# Fitting a minibinder to an extracellular deoxyribonuclease

This site on an extracellular deoxyribonuclease from Gammaproteobacteria mixes aromatic and aliphatic side chains with polar and charged ones. Covering oily surface is generally favorable, but it also strips water from nearby polar groups, which then need new partners. An 80-residue minibinder has to balance the two. Every structure and binding verdict here comes from prediction rather than measurement.

Target sequence: MSARFIAVCCLFFTVTANAQAPRTFSEAKKIAWKLYAPQSTEFYCGCKYTGNRVNLKACGYIPRKNANRAARIEWEHIVPAWQIGHLRQCWQNGGRKNCTRHDEVFKRAEADLHNLVPSIGEVYPRENRF

Starting binder: MNIFEFYKFVREFFRSLYKQLEKSKKGGNKKAIKESLEEFKKYYEKVMKEDRDKFSESQLQAIENIYEFMKHFFKEFLLP

Computed backbone of the complex, before any changes:
């Protein structure tokens, strides 16, 4: 009886406000795969995907540099990890890797599902290089 | 307005905020941070009021999620 009830509550991001937040980026990605699975549509171009593979031909995306990367979903931070962390002491002492290991505030921010979208792997970083 | 322009604003907003924080002496940062969050809120509200029809439902949800992220991040990280 409660399964129908739970499924309705778990389909929207409001569940994350009342449920255990992911502790790591890896855990966040596992949850994000489940949350976005009903739509299976990557964020920037609206391309459909299956598993982690994007149907680039169906949506007309033309890879710029790396067709294999473009054909795979990456979990994109809308606010990049550098912006989140580069002024923190952990980043000063050893970059993102050090922050991921030792800074609990950075770890929570890096894992925040509100800041993650499924994207074609080359789109967002490439748009920001210029 | 499109999603790339929204993302560009978010990234530029953080760059501008951090430049301001690097220039400021300790003790002035809380006001600047609160004012910056209010500035982002105004931008967010304008986008959601005036540009909703330019976004997919998933993009609108992501824009809303980013505003929630900003509130949480500012509270926990910048205004502890």
């Amino acid at each position: 009886m409660s399964a129908r009830f739970i499924a309705v509550c778990c389909l929207f991001f409001t569940v994350t406000a009342n449920a255990q937040a992911p502790r790591t980026f890896s855990e966040a990605k596992k949850i994000a795969w489940k949350l976005y699975a009903p739509q299976s549509t990557e964020f920037y171009c609206g391309c459909k995907y299956t598993g982690n593979r994007v149907n680039l031909k169906a949506c007309g995306y033309i890879p710029r540099k790396n067709a294999n990367r473009a054909a795979r979903i990456e979990w994109e931070h809308i606010v990049p990890a550098w912006q989140i962390g580069h002024l923190r002491q952990c980043w000063q002492n050893g970059g993102r890797k050090n922050c991921t290991r030792h800074d609990e505030v950075f770890k929570r921010a890096e894992a925040d599902l509100h800041n993650l979208v499924p994207s074609i792997g080359e789109v967002y970083p490439r748009e920001n290089r210029f | 307005m499109n999603i790339f322009e929204f993302y560009k604003f978010v990234r530029e907003f953080f760059r501008s905020l951090y430049k301001q924080l690097e220039k400021s002496k300790k003790g002035g940062n809380k006001k600047a941070i609160k004012e910056s969050l209010e500035e982002f809120k105004k931008y967010y509200e304008k986008v959601m009021k005036e540009d909703r029809d330019k976004f997919s439902e998933s993009q609108l949800q992501a824009i809303e999620n980013i505003y929630e992220f900003m509130k949480h991040f500012f509270k926990e990280f910048l205004l502890p």

The binder meets the target through helices 1 and 3. Each trial makes one or more replacements in the reference, meaning the best design so far, and is compared with it.

## Helix 1 and the margins of helix 3

Problem 1. Is it correct to say that p.Tyr18Lys outperforms the reference in predicted binding?

Solution. Incorrect; it is predicted to underperform, so Tyr18 stays. This helix 1 tyrosine lies against target Gln83, His86 and Leu87 and hydrogen-bonds to the Gln83 backbone. Lysine touches target Trp82, His86 and Leu87 and bonds to His86, but leaves Gln83. A flexible, charged chain may cover this partly oily patch less well.

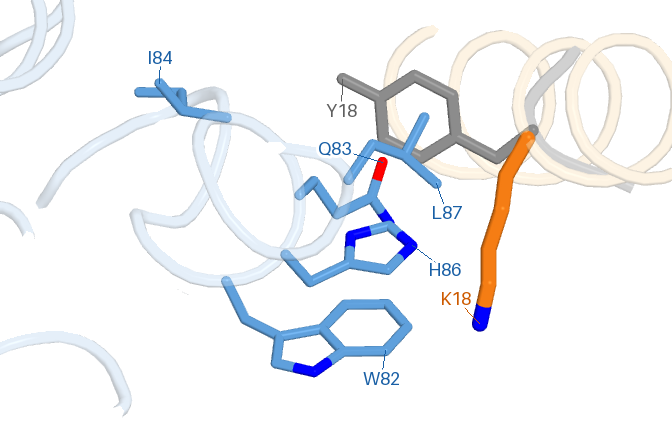
The p.Tyr18Lys site, with the old side chain gray, the new one orange and target residues, including Gln83, His86 and Leu87, blue. Only one of the repeated predictions is pictured each time, with dashes for its possible hydrogen bonds; the description keeps to bonds found in a majority of the models.

Problem 2. Would you kindly tell me whether p.Arg15Asp is expected to bind more tightly or more loosely than the reference?

Solution. Neither; it is expected to bind about as well. Arg15, on helix 1, only grazes target Gln83, whereas aspartate hydrogen-bonds to it. Elsewhere, binder Phe69 loses contact with target Ala109. The new bond may do little more than replace one with water, and Arg15 is retained.

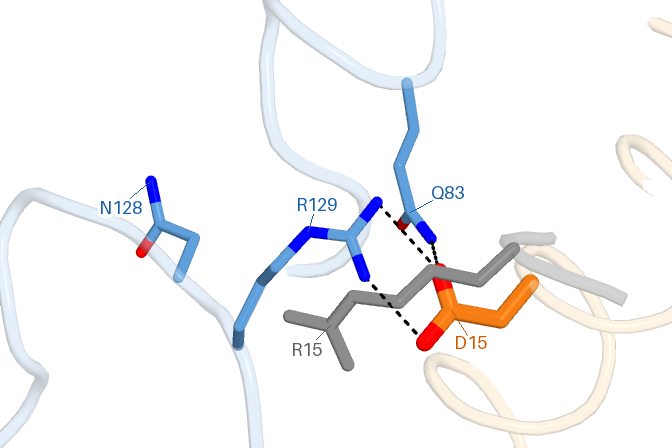
The p.Arg15Asp site with target Gln83, Asn128 and Arg129.

Problem 3. Could I trouble you to assess whether p.Glu64Lys makes a better or a worse predicted binder?

Solution. Neither; the prediction stays comparable, and the reference stands. At this helix 3 position, neither side chain keeps a lasting contact with the target, which probably explains why reversing the charge matters so little.

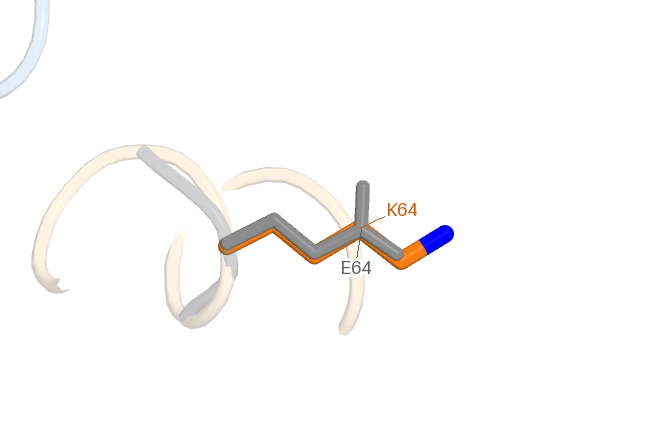
The p.Glu64Lys site, with no target residue near enough to draw.

Problem 4. I'm curious: do p.Tyr18Leu and p.His72Arg together leave the target bound more firmly in the model?

Solution. Yes, the modelled hold is firmer, and both enter the reference. Leu18 gives up tyrosine's hydrogen bond but still covers target Gln83, His86 and Leu87. On helix 3, His72 scarcely reaches target Asp112, while Arg72 forms a salt bridge with it, despite the like charge of target Arg108 nearby.

Binder Arg11 also gains a salt bridge to target Glu76 and hydrogen bonds to the target backbone at His77 and Ile78. Binder Ile3 and Tyr7 lose packing against target Phe43 and Tyr124, respectively. The added polar pairings plausibly help, but neither replacement can be credited alone.

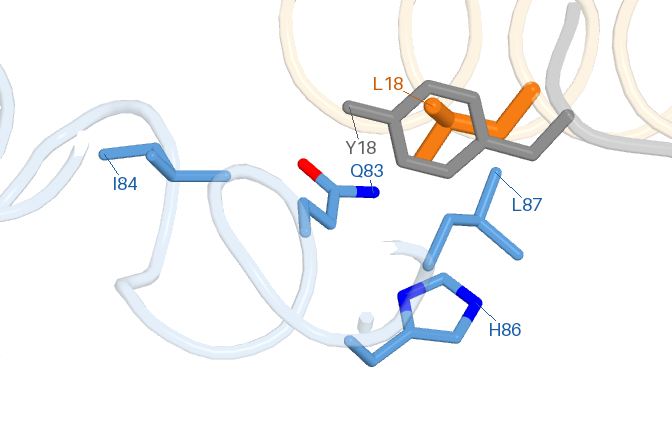
The p.Tyr18Leu site with target Gln83, Ile84, His86 and Leu87.

## Along the faces of both helices

Problem 5. How is predicted binding affected by p.Arg11Thr?

Solution. Negatively, according to the model, so Arg11 stays. From helix 1, arginine pairs with target Glu76, bonds to the target backbone at His77 and Ile78, and rests against target Pro80, Tyr124 and Phe130. Threonine merely brushes target Ile78, Pro80 and Gln83. It appears to lack the reach and charge for that network.

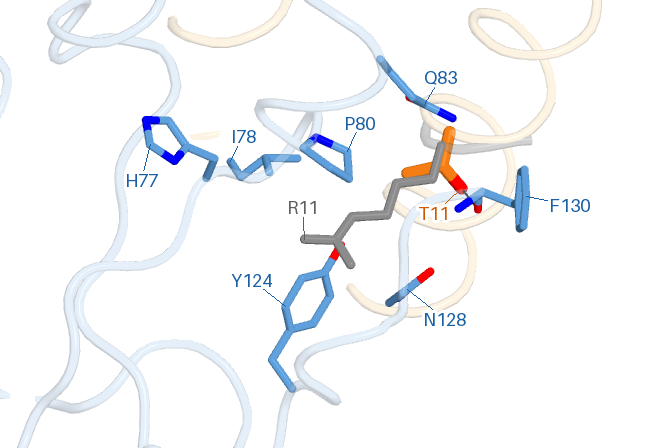
The p.Arg11Thr site with target His77, Ile78, Pro80 and Tyr124.

Problem 6. Is it correct that p.Arg11Pro is computed to outperform the reference?

Solution. Incorrect; it is computed to underperform and is set aside. Of arginine's contacts, proline keeps only the hydrogen bond from its own backbone to target Gln83. Binder Tyr7 gains hydrogen bonds, but binder Glu76 loses its salt bridge to target Arg108. The missing arginine side chain is a likely cause, and proline may also strain the helix.

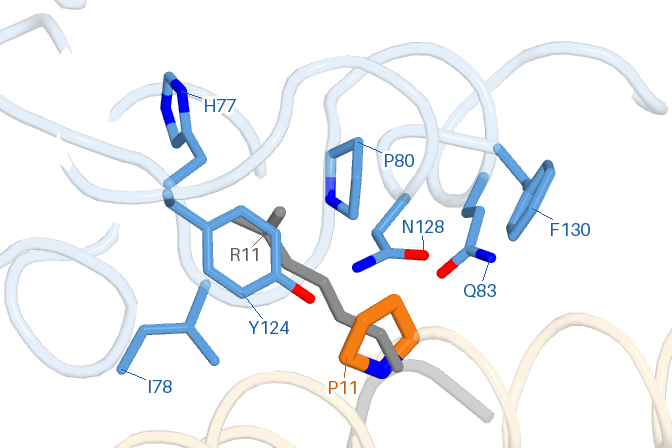
The p.Arg11Pro site with target Ile78, Pro80, Gln83 and Phe130.

Problem 7. Would you be so kind as to say whether p.Gln59Asn is predicted to bind more tightly or more loosely?

Solution. Neither; predicted binding is about the same, and Gln59 remains. This helix 3 glutamine hydrogen-bonds to the backbone of target Phe43. Asparagine, one methylene shorter, hardly reaches that residue, suggesting that the bond contributes little.

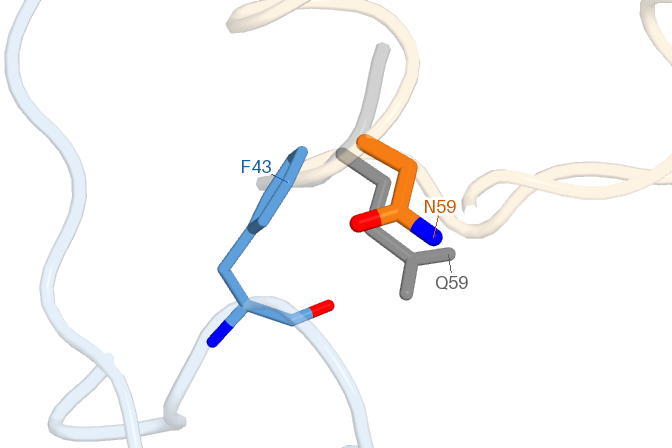
The p.Gln59Asn site with target Phe43.

Problem 8. Could you assess whether p.Asn65Ser with p.Phe69Asn gives a better or a worse predicted binder?

Solution. A far worse binder by prediction, so neither is kept. In the reference, helix 3 sets Asn65 against target His114, and Phe69 against target Val79, Ile84, Asp112 and Asn115. The variant cannot be placed reliably on the target, so its contacts are unknown. Losing the large nonpolar ring is a plausible cause, although this trial cannot separate the replacements.

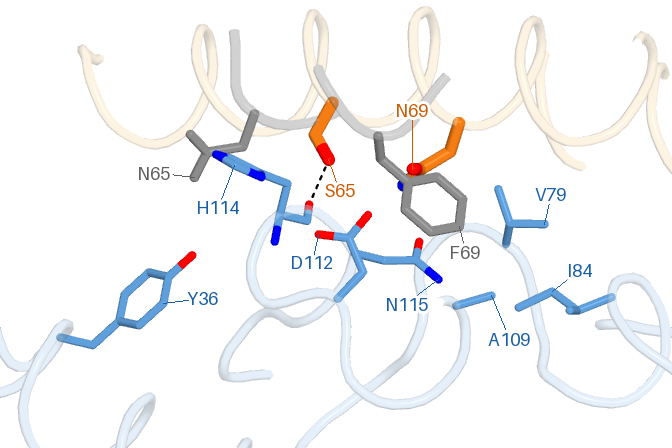
The p.Asn65Ser and p.Phe69Asn sites with target Val79, Ile84, His114 and Asn115.

Problem 9. I would appreciate your insight: does p.Arg11Ser leave the target more firmly bound in the model?

Solution. No, the modelled hold is far weaker, and the reference stands. Serine loses arginine's salt bridge, hydrogen bonds and packing, and only skims target Gln83, Asn128 and Arg129. A new bond from binder Arg15 to the backbone of target Phe130 does not compensate. Reach and charge again seem important, though the contacts do not clearly explain why serine fares worse than threonine.

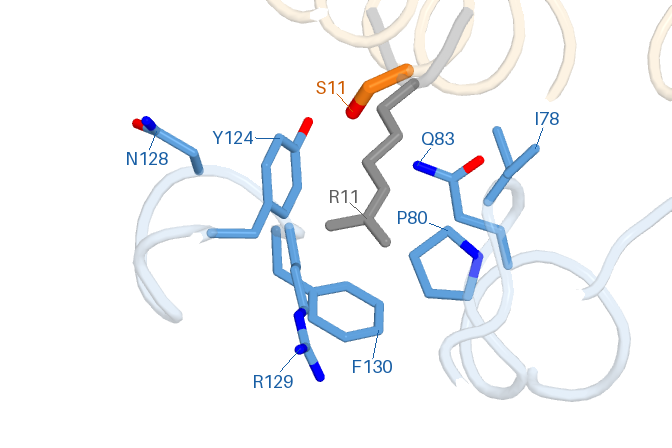
The p.Arg11Ser site with target Pro80, Gln83, Asn128 and Arg129.

Problem 10. What does p.Phe69Thr do to predicted binding?

Solution. Predicted binding falls sharply, so Phe69 stays. The ring's contacts with target Val79, Ile84, Asp112 and Asn115 give way to a complex with no trustworthy arrangement. Changing position 69 alone is thus enough for a large loss. Threonine and asparagine are both small and polar, which suggests that this spot needs hydrophobic bulk.

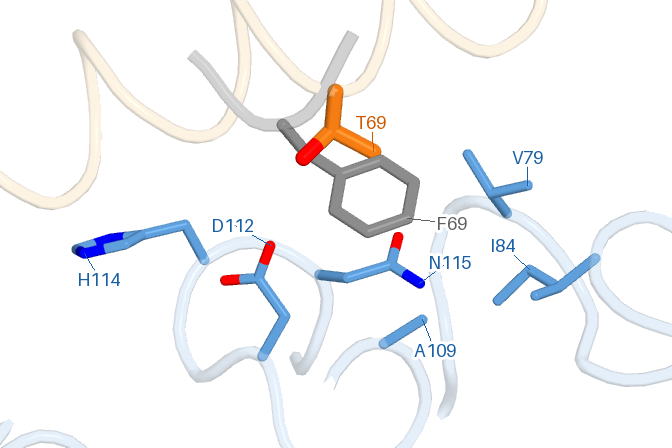
The p.Phe69Thr site with target Val79, Ile84, Asp112 and Asn115.

## Toward the ends of the interface

Problem 11. Is it correct to say that p.Phe77Tyr outperforms the reference in predicted binding?

Solution. Correct; it is predicted to outperform the reference and takes its place. Late in helix 3, Phe77 contacts target Ile84, Arg88, Val105 and Ala109. Tyrosine lies against target Val105, Arg108, Ala109 and Asp112 and hydrogen-bonds to Asp112, while its backbone bonds to target Arg88. Keeping a ring while giving the carboxylate a hydroxyl partner probably outweighs the lost salt bridge between binder Glu76 and target Arg108.

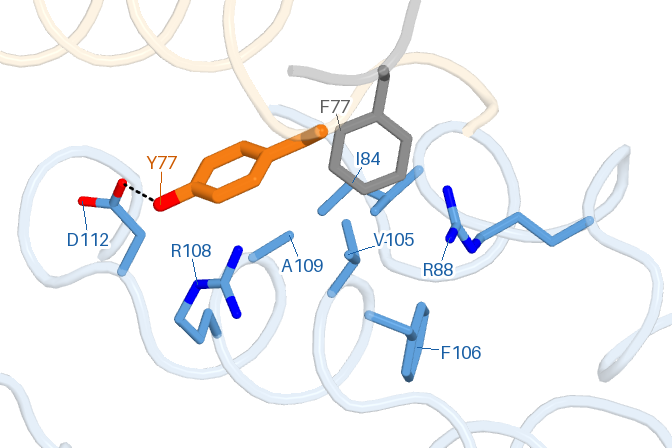
The p.Phe77Tyr site with target Arg88, Val105, Arg108, Ala109 and Asp112.

Problem 12. Would you tell me whether p.Leu21Tyr with p.Phe73Ile is expected to bind more tightly or more loosely?

Solution. More loosely in the prediction, unfortunately, and both are dropped. On helix 1, Tyr21 makes fuller contact with target Leu87 than leucine does, but binder Leu18 loses target His86. On helix 3, Ile73 only grazes target Ile84, as Phe73 does. Disturbed local packing may be responsible, but the contacts do not single out either replacement.

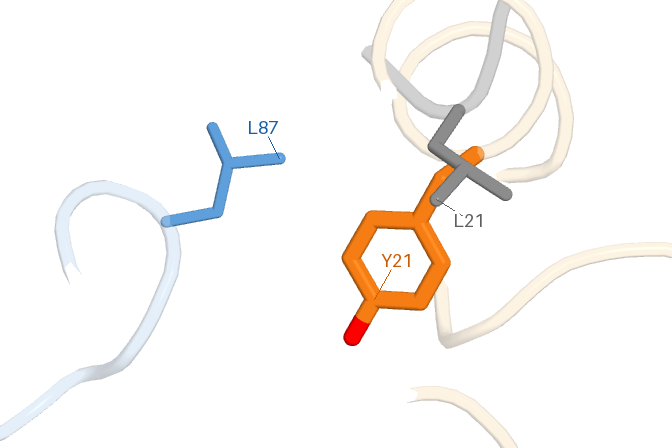
The p.Leu21Tyr site with target Leu87.

Problem 13. Could I trouble you to judge whether p.Arg15Lys yields a better or a worse computed binder?

Solution. Neither; computed binding stays comparable, and Arg15 remains. In this reference, arginine leans on target Phe130, whereas lysine makes only glancing contact with target Gln83. Together with the aspartate trial, this suggests a tolerant position.

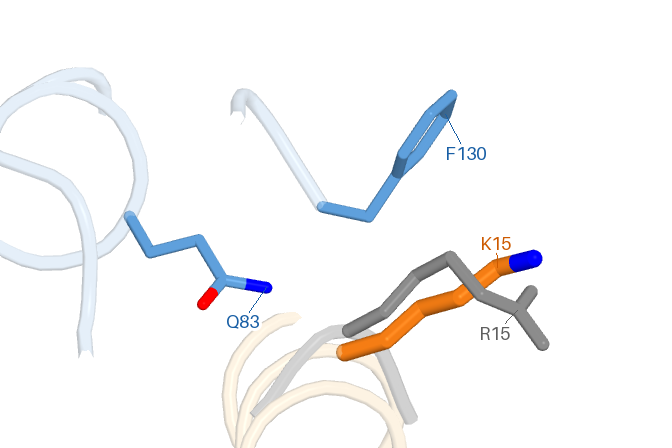
The p.Arg15Lys site with target Gln83 and Phe130.

Problem 14. I'm curious: is p.Tyr7His predicted to hold the target more firmly than the reference does?

Solution. Yes, more firmly by prediction, and His7 is carried forward. On helix 1, Tyr7 rests against target Tyr44, Ile78 and Tyr124. Histidine keeps the first two contacts and adds hydrogen bonds to Tyr44 and the Ile78 backbone. Binder Gln59 also settles against target Phe43. The smaller ring, with two nitrogens, seems well placed to combine packing with polar pairing.

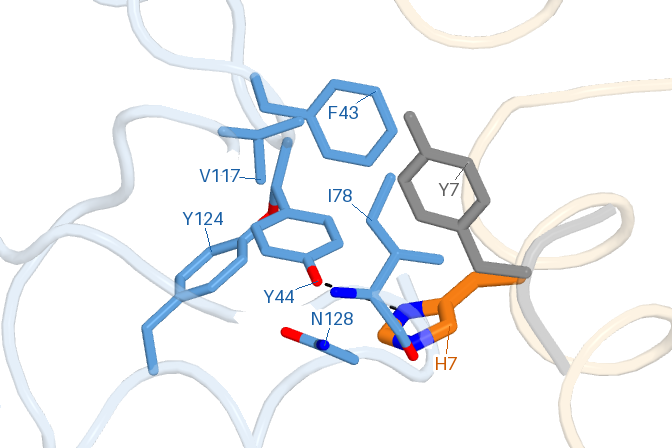
The p.Tyr7His site with target Phe43, Tyr44, Ile78 and Tyr124.

## The early and middle turns of helix 3

Problem 15. How is predicted binding affected by p.Gln59Trp together with p.Glu68Thr?

Solution. Very negatively in the model, so neither is kept. Trp59 still contacts target Phe43 but loses glutamine's bond to its backbone. Thr68 touches target His114, as glutamate does. Asparagine at position 59 loses the same bond without evident cost, so the contacts do not explain this large drop. Tryptophan's bulk or the loss of glutamate's charge could contribute.

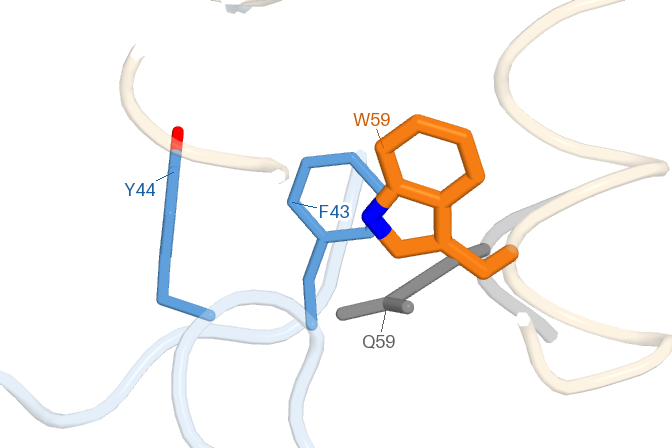
The p.Gln59Trp site with target Phe43 and Tyr44.

Problem 16. Is it correct that p.Ser58Phe with p.Glu64Lys is predicted to outperform the reference?

Solution. Incorrect; predicted performance is on par, and the reference stands. Ser58 just brushes target Thr41, while phenylalanine spreads over target Tyr36, Phe43 and Pro118. Position 64 stays unengaged, and binder Ile66 loses target Asn115. Extra contact need not bring a net gain.

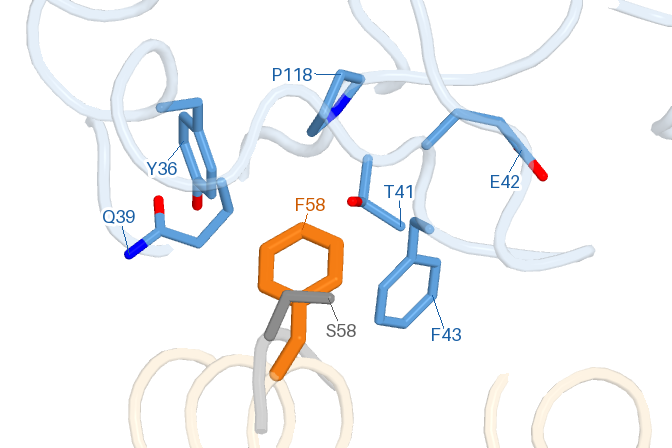
The p.Ser58Phe site with target Tyr36, Thr41, Phe43 and Pro118.

Problem 17. Would you kindly say whether p.Glu64Lys alone is expected to tighten or loosen binding in the present reference?

Solution. Neither; it is expected to bind about as well, and Glu64 stays. Once again, neither glutamate nor lysine engages the target consistently. Binder Ile66 loses its contact with target Asn115 at no apparent cost.

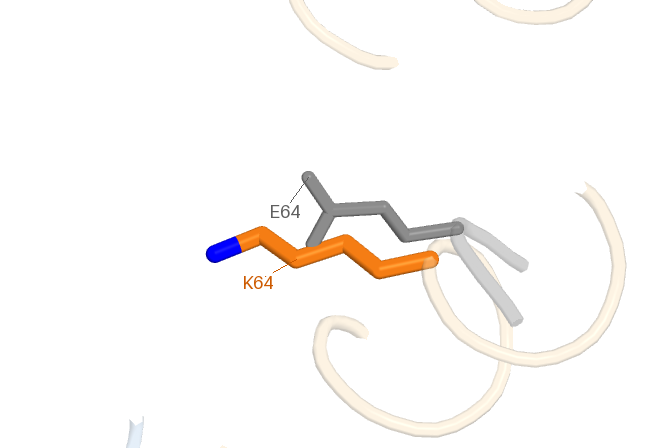
The p.Glu64Lys site, with no target residue close enough to appear.

Problem 18. Could you assess whether p.Ile66Val makes a better or a worse predicted binder?

Solution. Neither; it is predicted to be comparable, and Ile66 remains. Isoleucine touches target Ile78 and Asn115, while the smaller valine keeps only Ile78. The nonpolar contact seems sufficient here.

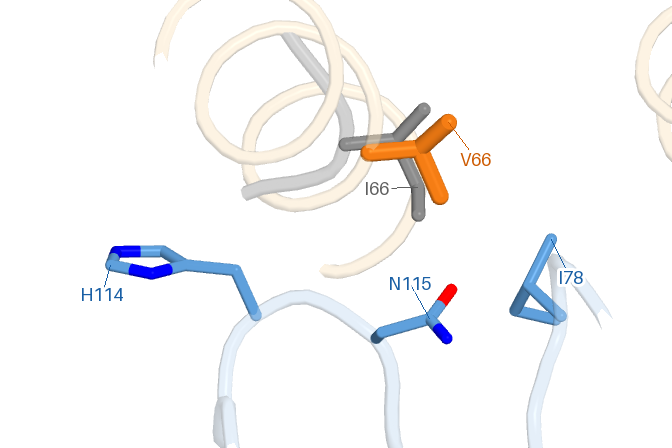
The p.Ile66Val site with target Ile78, His114 and Asn115.

## The whole interface

The best design overall comes from trial 14 and carries p.Tyr7His, p.Tyr18Leu, p.His72Arg and p.Phe77Tyr. It is predicted to bind far better than the starting binder, and its interface is modelled with confidence.

Final binder: MNIFEFHKFVREFFRSLLKQLEKSKKGGNKKAIKESLEEFKKYYEKVMKEDRDKFSESQLQAIENIYEFMKRFFKEYLLP

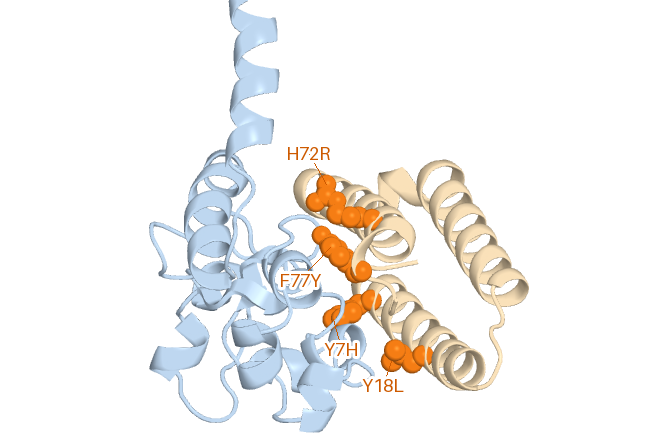
The final complex, with the target pale blue, the binder pale orange and side chains that differ from the start as orange spheres.

The predictions favor two anchors on the binder. One is a large hydrophobic ring at position 69, against target Val79 and Ile84. The other is arginine at position 11, beside target Pro80. Its side-chain polar contacts vary between models and are absent from the final one, so the preference for arginine is better supported than any particular bond.

Around these anchors, the predictions favor rings that both pack and hydrogen-bond: binder His7 at target Tyr44 and Ile78, and binder Tyr77 at target Asp112. They also favor nonpolar Leu18 near target Leu87 and cationic Arg72 at target Asp112, though only as a tested pair. Binder positions 15, 58, 64 and 66 tolerate the replacements tried without gaining from them.

The predictions argue against short side chains or proline at binder position 11, small polar residues at 69 and lysine at 18. They also disfavor combining Tyr21 with Ile73, and especially Trp59 with Thr68.